User: The target is an HPt domain-containing protein from Burkholderiales.

Target sequence: MTASQPAALLDPEAIRRLRELDPSGGNKLLERVVAAFSNSLDRLLPDLARAREGATPDLAVVRHVSHTLKSSSASLGAMALSARCADIETMVRDGRVDGLSEQLDAMLQDIQQVRAALAALL

Starting minibinder: NEEEEELEDLFLSKGERVYRALLRNLARIRAELAKAKSPKEKKFLRSLQSKAIQEIVEWPNRDDDQ

Structure prediction before any mutation:
């Protein structure tokens, strides 16, 4: 079952909670939380790209990136991305690398979709 | 209802509980601002509101939550 598709890359309840706390938009709460997420990606994604350049990935960096994005994506309601980040974090914590490159590629695709969905809210 | 929300929190991870508490704190400050009548009280509550908003904004970058 897709999410539900109908459209819910972002859990609407997570977004509603933020909107209710700034209903006029006067504090720019949603915009500032989205900007903080984008800034986090701007720091983490180059680190991840560098971690993947070698013959074996730097698992400490992969673990750090997946751990950070698990929490930040959940706060914005991006629950599928958060679950993938948790799976990646578990793989790396267990020392497993089979299938890791494919999971990281899928995470990057999820991130692109989440960025687009967040931009559409603004 | 706050009591019901607190009971639901018992089933969340520690990090999720922290985030939800930050949101509830902002909601409480907004309610107090709506009741406030003196300019001095409003100024104080707006200061608290700004701090509460900053904590929510910084949440996605926290390193050690689970």
């Amino acid at each position: 079952m897709t999410a539900s598709q109908p459209a819910a890359l972002l859990d609407p309840e997570a977004i509603r909670r933020l909107r209710e706390l700034d209903p006029s938009g006067g504090n720019k709460l949603l915009e500032r939380v989205v900007a903080a997420f984008s800034n986090s990606l701007d720091r983490l994604l180059p680190d991840l790209a560098r971690a993947r350049e070698g013959a074996t990935p730097d698992l400490a960096v992969v673990r750090h990136v997946s751990h950070t994005l698990k929490s930040s994506s959940a706060s914005l309601g991006a629950m599928a991305l958060s679950a993938r980040c948790a799976d990646i974090e578990t793989m790396v914590r267990d020392g497993r690398v089979d299938g890791l490159s494919e999971q990281l590629d899928a995470m990057l695709q999820d991130i692109q979709q989440v960025r687009a969905a967040l931009a559409a809210l603004l | 209802n706050e009591e019901e929300e607190e009971l639901e929190d018992l089933f969340l991870s520690k990090g999720e509980r922290v985030y939800r508490a930050l949101l509830r704190n902002l909601a409480r400050i907004r309610a107090e601002l709506a009741k406030a009548k003196s300019p001095k009280e409003k100024k104080f509550l707006r200061s608290l509101q700004s701090k509460a908003i900053q904590e929510i904004v910084e949440w996605p970058n926290r390193d050690d939550d689970q």

Expert: Every structure and effect on binding here is a prediction model's estimate, not a measurement.

User: In the binder's third helix, I56 grazes target L18, L29 and V33, and V57 rests against target R32. Is the I56→V/V57→I mutant predicted to bind more tightly or more loosely than the starting template?

Expert: Far more loosely, with no reliable placement on the target. Moving one methyl group between neighbors may upset a close fit, though neither replacement can be singled out.

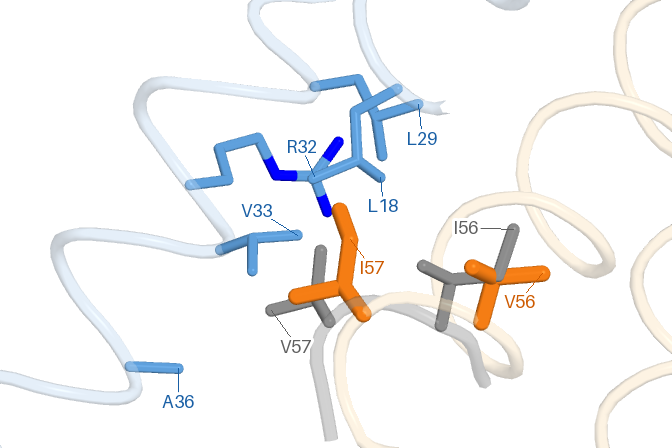
V57→I/I56→V overlaid on the template's pose near target L29, R32 and V33, with old side chains gray, new ones orange and target residues blue. Only one of the repeated predictions is pictured each time, with dashes for its possible hydrogen bonds; the description keeps to bonds found in a majority of the models.

User: L23, in the binder's second helix, lies against target L21, and Q49, in its third, brushes target N27. Following L23→M/Q49→L, how does predicted binding compare?

Expert: It is much worse, and the binding arrangement becomes uncertain. Flexible methionine may fit differently from branched leucine, while position 49 loses its polar group.

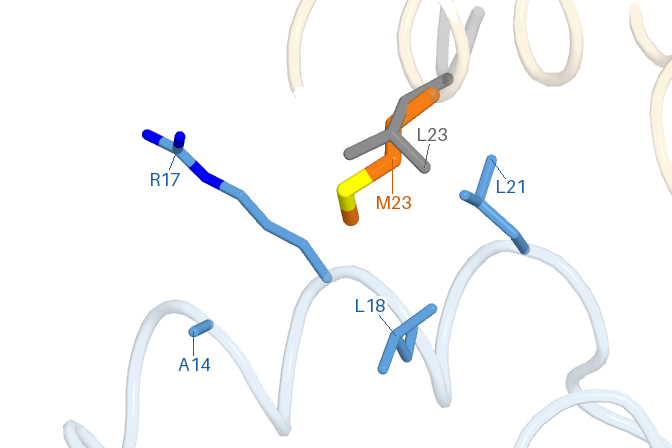
L23→M beside target R17, L18 and L21.

User: Binder Y19, in the second helix, contacts target S75, and V57 meets target R32. Is Y19→V/V57→L a predicted improvement?

Expert: No, a large step backward, without a trustworthy pose. Valine lacks tyrosine's reach and broad ring, which may matter, although the reshaped side chain at 57 could also contribute.

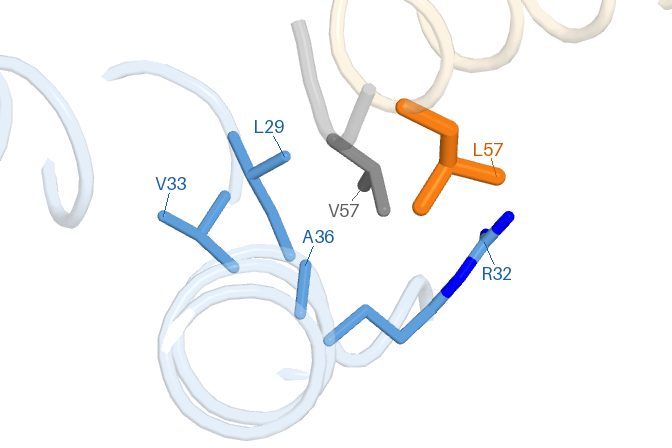
V57→L overlaid on the template's pose near target R32, V33 and A36.

User: Along the binder's second helix, Y19 touches target S75 and L26 touches target L21. R30 lies against target L21 and P23 and hydrogen-bonds to the backbone of target E20 and L21. Does Y19→S/L26→F/R30→W make the modelled binder stickier?

Expert: No, far less sticky, and no convincing complex emerges. Tryptophan probably cannot reproduce arginine's backbone bonds, and the other two replacements alter the helix's contact face considerably.

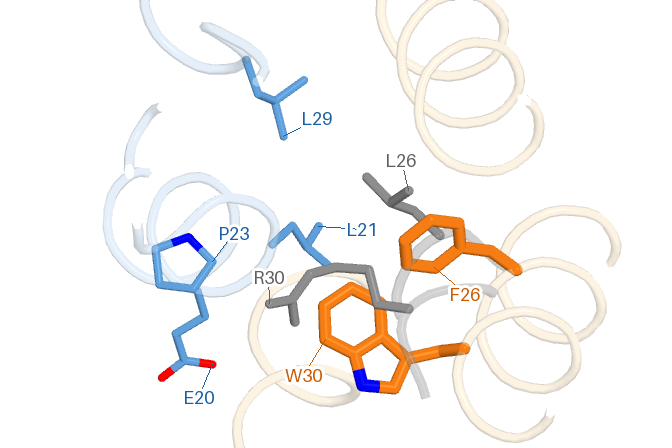
R30→W/L26→F overlaid on the template's pose near target E20, L21 and P23.

User: In the binder's third helix, Q49 skims target N27, S50 has no lasting contact, and Q54 hydrogen-bonds to target R32. Predict the consequence of Q49→S/S50→R/Q54→N for engagement.

Expert: Probably stronger engagement, so this mutant becomes the template. N54 keeps the bond to target R32 with a shorter amide, while S49 and R50 make no steady contact. A less flexible bonding partner might help, but the contacts do not really explain the gain.

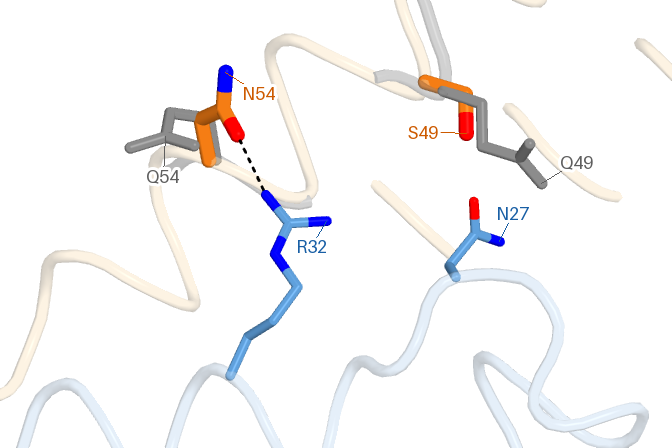
Q54→N/Q49→S beside target N27 and R32.

User: Binder A27, in the second helix, grazes target L21. In the binder's tail, D64 hydrogen-bonds to target H67, and D65 brushes target H64 and H67. True or false: A27→L/D64→E/D65→N changes predicted binding very little.

Expert: False; it deteriorates. L27 settles against target L21 and binder W59 gains contact with target S71, but E64 and N65 both let go. Losing the tail's hold on the histidines may outweigh the added packing.

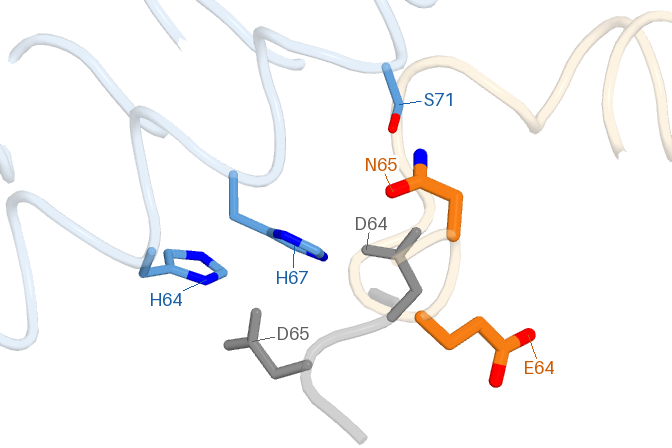
D64→E/D65→N near target H64, H67 and S71.

User: Binder A27 lightly touches target L21, I53 leans on target N27, and N54 bonds to target R32. Is A27→I/I53→V/N54→S expected to be tighter or looser?

Expert: Much looser, with no dependable pose. Shortening both third-helix residues may put their partners out of reach, and isoleucine could be awkward at 27.

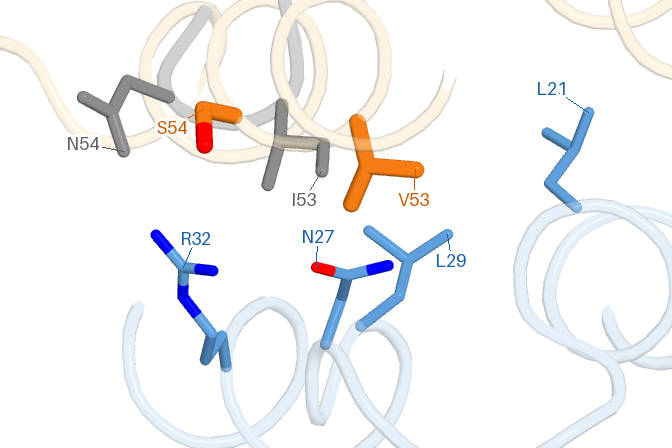
I53→V/N54→S near target N27, L29 and R32.

User: Binder L23 now contacts target R17 and L21. N61, ending the third helix, hydrogen-bonds to target R43 and the backbone of target A36. How does predicted binding compare after L23→M/N61→T?

Expert: It is far worse, and the model cannot place the binder with confidence. Threonine may be unable to replace an amide that both donates and accepts bonds, but M23 also appears in an earlier large loss.

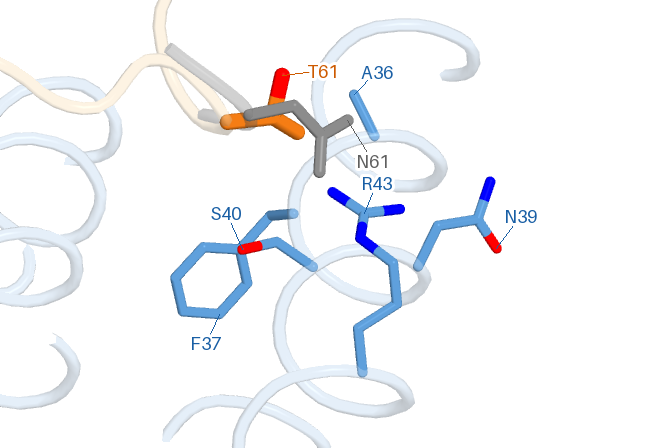
N61→T near target A36, S40 and R43.

User: Binder Y19 touches target S75, and R20 lies against target R17, a like charge. Is Y19→Q/R20→F predicted to improve on the template?

Expert: No, it is a big setback, leaving the pose unresolved. Any relief from repulsion is apparently outweighed, perhaps by losing the ring at 19.

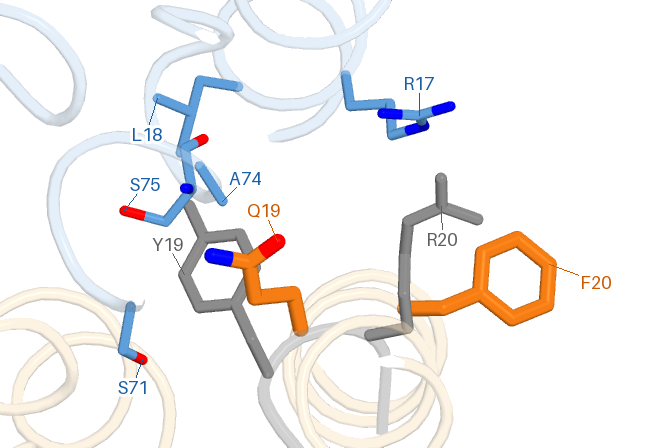
R20→F/Y19→Q overlaid on the template's pose near target R17 and S75.

User: Those same two binder residues sit near L23, which covers target R17 and L21. Does Y19→L/R20→Y/L23→D make the predicted interface stickier?

Expert: No, much less sticky, with no credible docking. Aspartate might pair with target R17, but putting a charge against target L21 is probably costly, and Y19 is gone again.

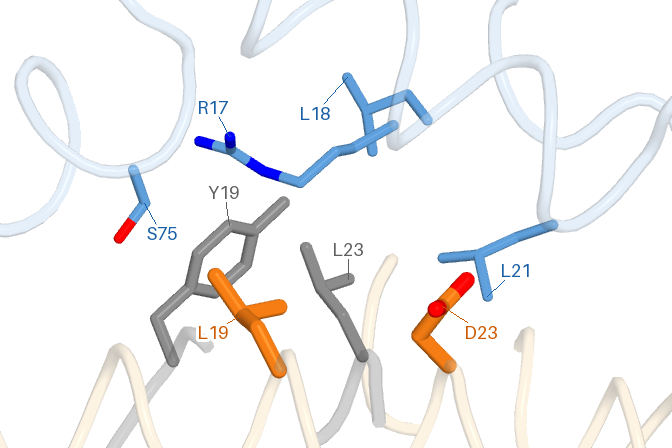
L23→D/Y19→L near target R17, L21 and S75.

User: Binder R20 meets target R17, and L23 meets target R17 and L21. R30 touches target L21 and P23 and bonds to the former's backbone. Predict the effect of R20→K/L23→F/R30→Y.

Expert: Probably far weaker engagement, as no well-defined complex forms. Lysine keeps the like charge, while two rings may crowd target L21 and forfeit the backbone bond.

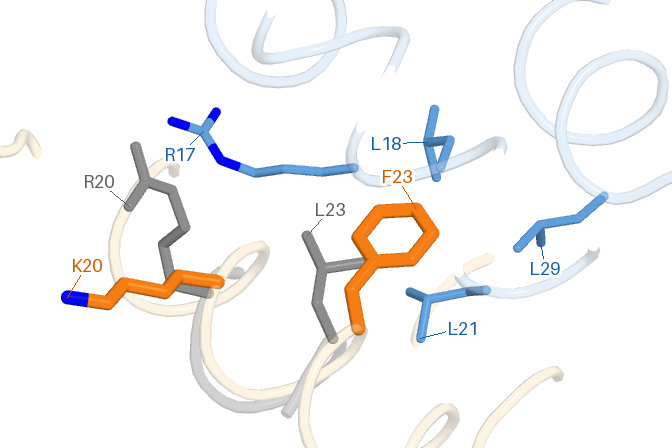
L23→F/R20→K overlaid on the template's pose near target R17, L18 and L21.

User: Binder R20 adjoins target R17, D63 grazes target H64, and D64 bonds to target H67. True or false: R20→L/D63→T/D64→E leaves predicted binding nearly unchanged.

Expert: False; it declines. L20 only skims target R17, T63 and E64 have no steady partners, and binder P60 loses contact with target F37. Both E64 mutants lose the histidine bond, suggesting that aspartate's shorter length suits this spot.

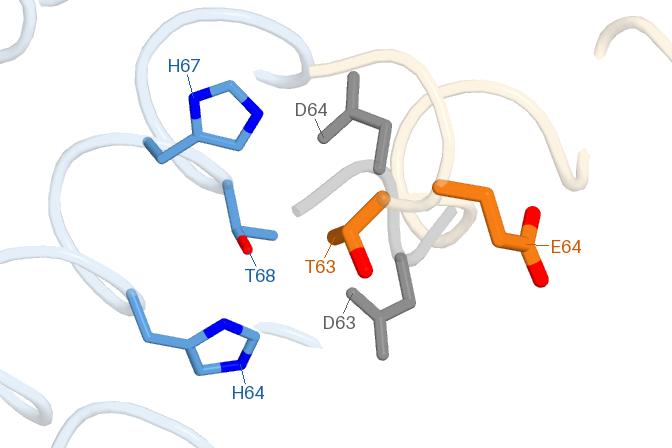
D64→E/D63→T near target H64, H67 and T68.

User: Binder L26 rests on target L21, and I53 on target N27. Is L26→K/I53→P predicted to be tighter or looser?

Expert: Far looser, and its position on the target is uncertain. Proline probably disrupts the third helix, while lysine brings charge to a hydrophobic contact.

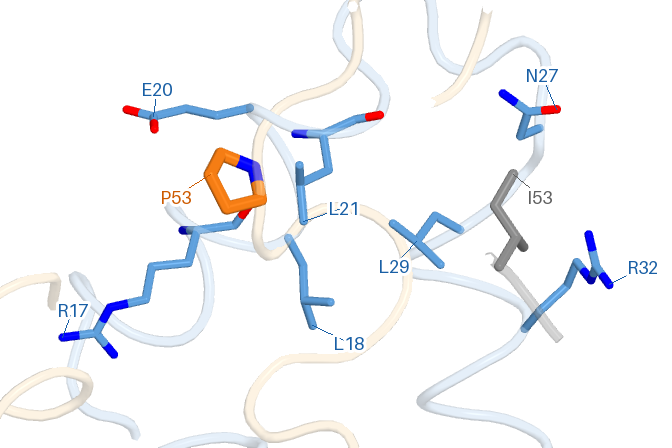
I53→P overlaid on the template's pose near target L21, N27 and L29.

User: The binder's own A36, in a loop, has no steady target contact. Its P60, in the third helix, touches target A36 and F37 and makes a backbone hydrogen bond to target S40. How does predicted binding compare following A36→T/P60→F?

Expert: It is much better, and this mutant is the new template. F60 nestles among target V33, A36, F37, S72 and L76. Binder S13 gains a hydrogen bond to target S71, and W59 gains contact with target S71 and S72. T36 has no steady partner, so the ring filling a largely hydrophobic hollow is the likelier cause, though it is not tested alone.

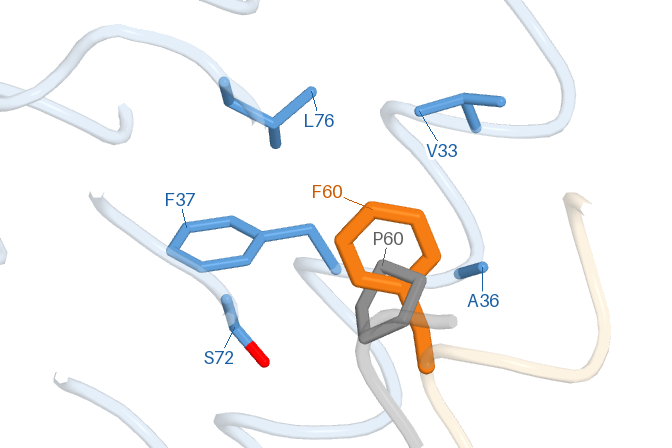
P60→F among target V33, A36, F37, S72 and L76.

User: Binder F60 occupies that hollow, and Y19 contacts target S75. Is Y19→E/F60→D a predicted improvement?

Expert: No, a major step backward, with no reliable pose. Both rings become carboxylates, and aspartate would presumably be poorly solvated among target V33, F37 and L76.

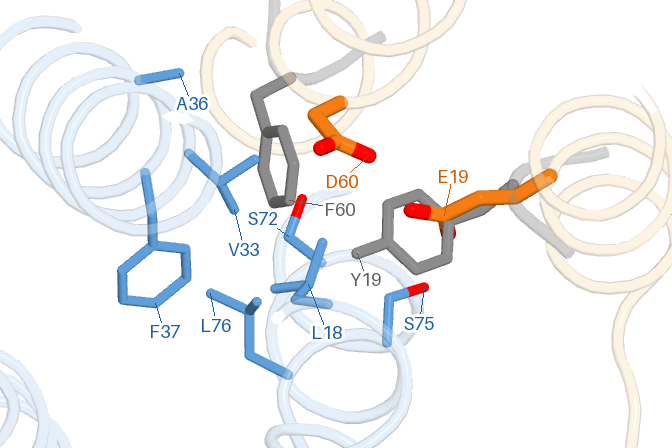
F60→D/Y19→E overlaid on the template's pose near target V33, F37, S75 and L76.

User: Binder L23 touches target R17 and L21, V57 touches target R32, and N61 bonds to target R43. Is L23→N/V57→I/N61→H expected to be stickier?

Expert: No, less sticky. I57 adds target V33 to its contacts, but N23 keeps only target L21, and H61 merely grazes target A36, N39 and R43. The binder's tail gains contacts with target H64 and H67, while the bonds to target S71 and T68 and the contact with target P23 disappear. Losing hydrogen bonds and leucine's nonpolar surface may outweigh the gains.

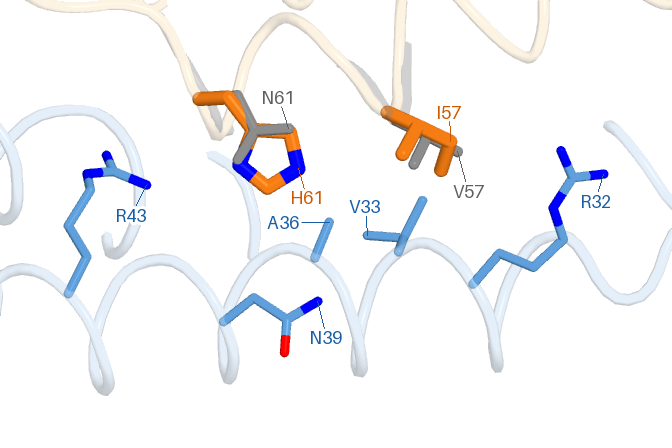
V57→I/N61→H near target R32, V33 and R43.

User: Binder R20 still abuts target R17, and loop residue R62 hydrogen-bonds to target S72 and the backbone of target T68. Predict the consequence of R20→Y/R62→Y.

Expert: Probably no change in engagement, so the template stays. Y20 lies against target R17 and hydrogen-bonds to it, and binder R30 gains a bond to the backbone of target E20. Y62 only brushes target T68. Relieving repulsion at one site may offset the bonds lost at the other.

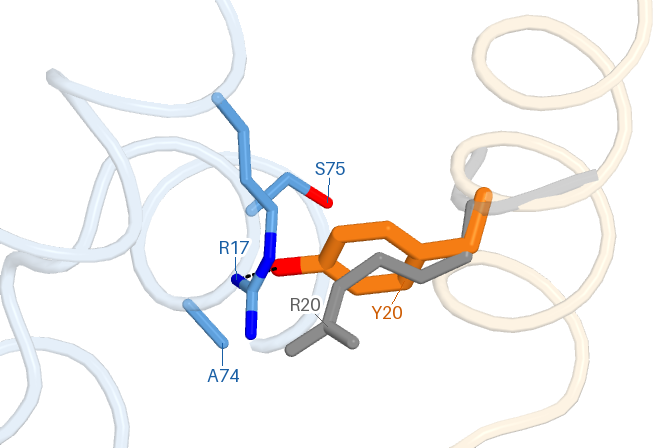
R20→Y near target R17, A74 and S75.

User: Binder L26 sits against target L21, which A27 touches lightly. True or false: L26→I/A27→K makes little difference to predicted binding.

Expert: False; it worsens. Both new residues contact target L21, K27 forms a salt bridge with target E20, and binder R30 bonds to that glutamate's backbone. Binder S13 loses its bond to target S71. The contacts do not clearly explain the decline, though an exposed salt bridge often adds little.

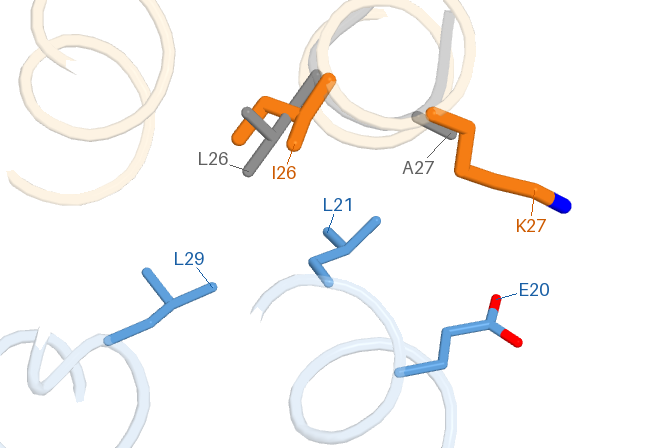
L26→I/A27→K near target E20, L21 and L29.

User: Which design is best overall, and what does this target want?

Expert: The best carries A36→T/Q49→S/S50→R/Q54→N/P60→F. It has a confidently modelled interface and is predicted to bind far better than the start.

Final sequence: NEEEEELEDLFLSKGERVYRALLRNLARIRAELAKTKSPKEKKFLRSLSRKAINEIVEWFNRDDDQ

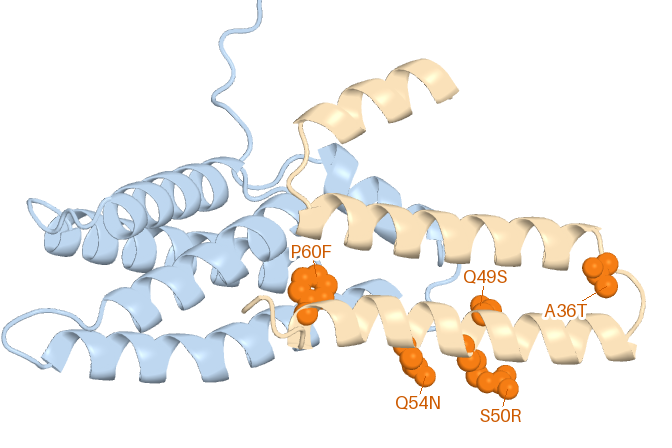
The final complex, with the target pale blue, the binder pale orange and side chains that differ from the start as orange spheres.

The predictions favor a large hydrophobic ring at binder position 60, against target V33, F37 and L76, with W59 alongside on target S71, S72 and S75. They favor leucines at binder 23 and 26 around target L21, aliphatic I53 and V57 against target N27 and R32, and Y19 on target S75. Every mutant lacking Y19 loses its reliable pose, though each has other replacements too.

Around that core, the favored binder residues are polar: R30 for the backbone of target L21, N54 for target R32, N61 for target R43, R62 for target T68 and S72, and D64 beside target H67. Tyrosine appears tolerable at binder 20.

The predictions argue against charges at the hydrophobic contacts, proline at 53, aromatics in place of R30, and a longer acid at 64. Because replacements always come in groups, these preferences for individual positions remain inferences.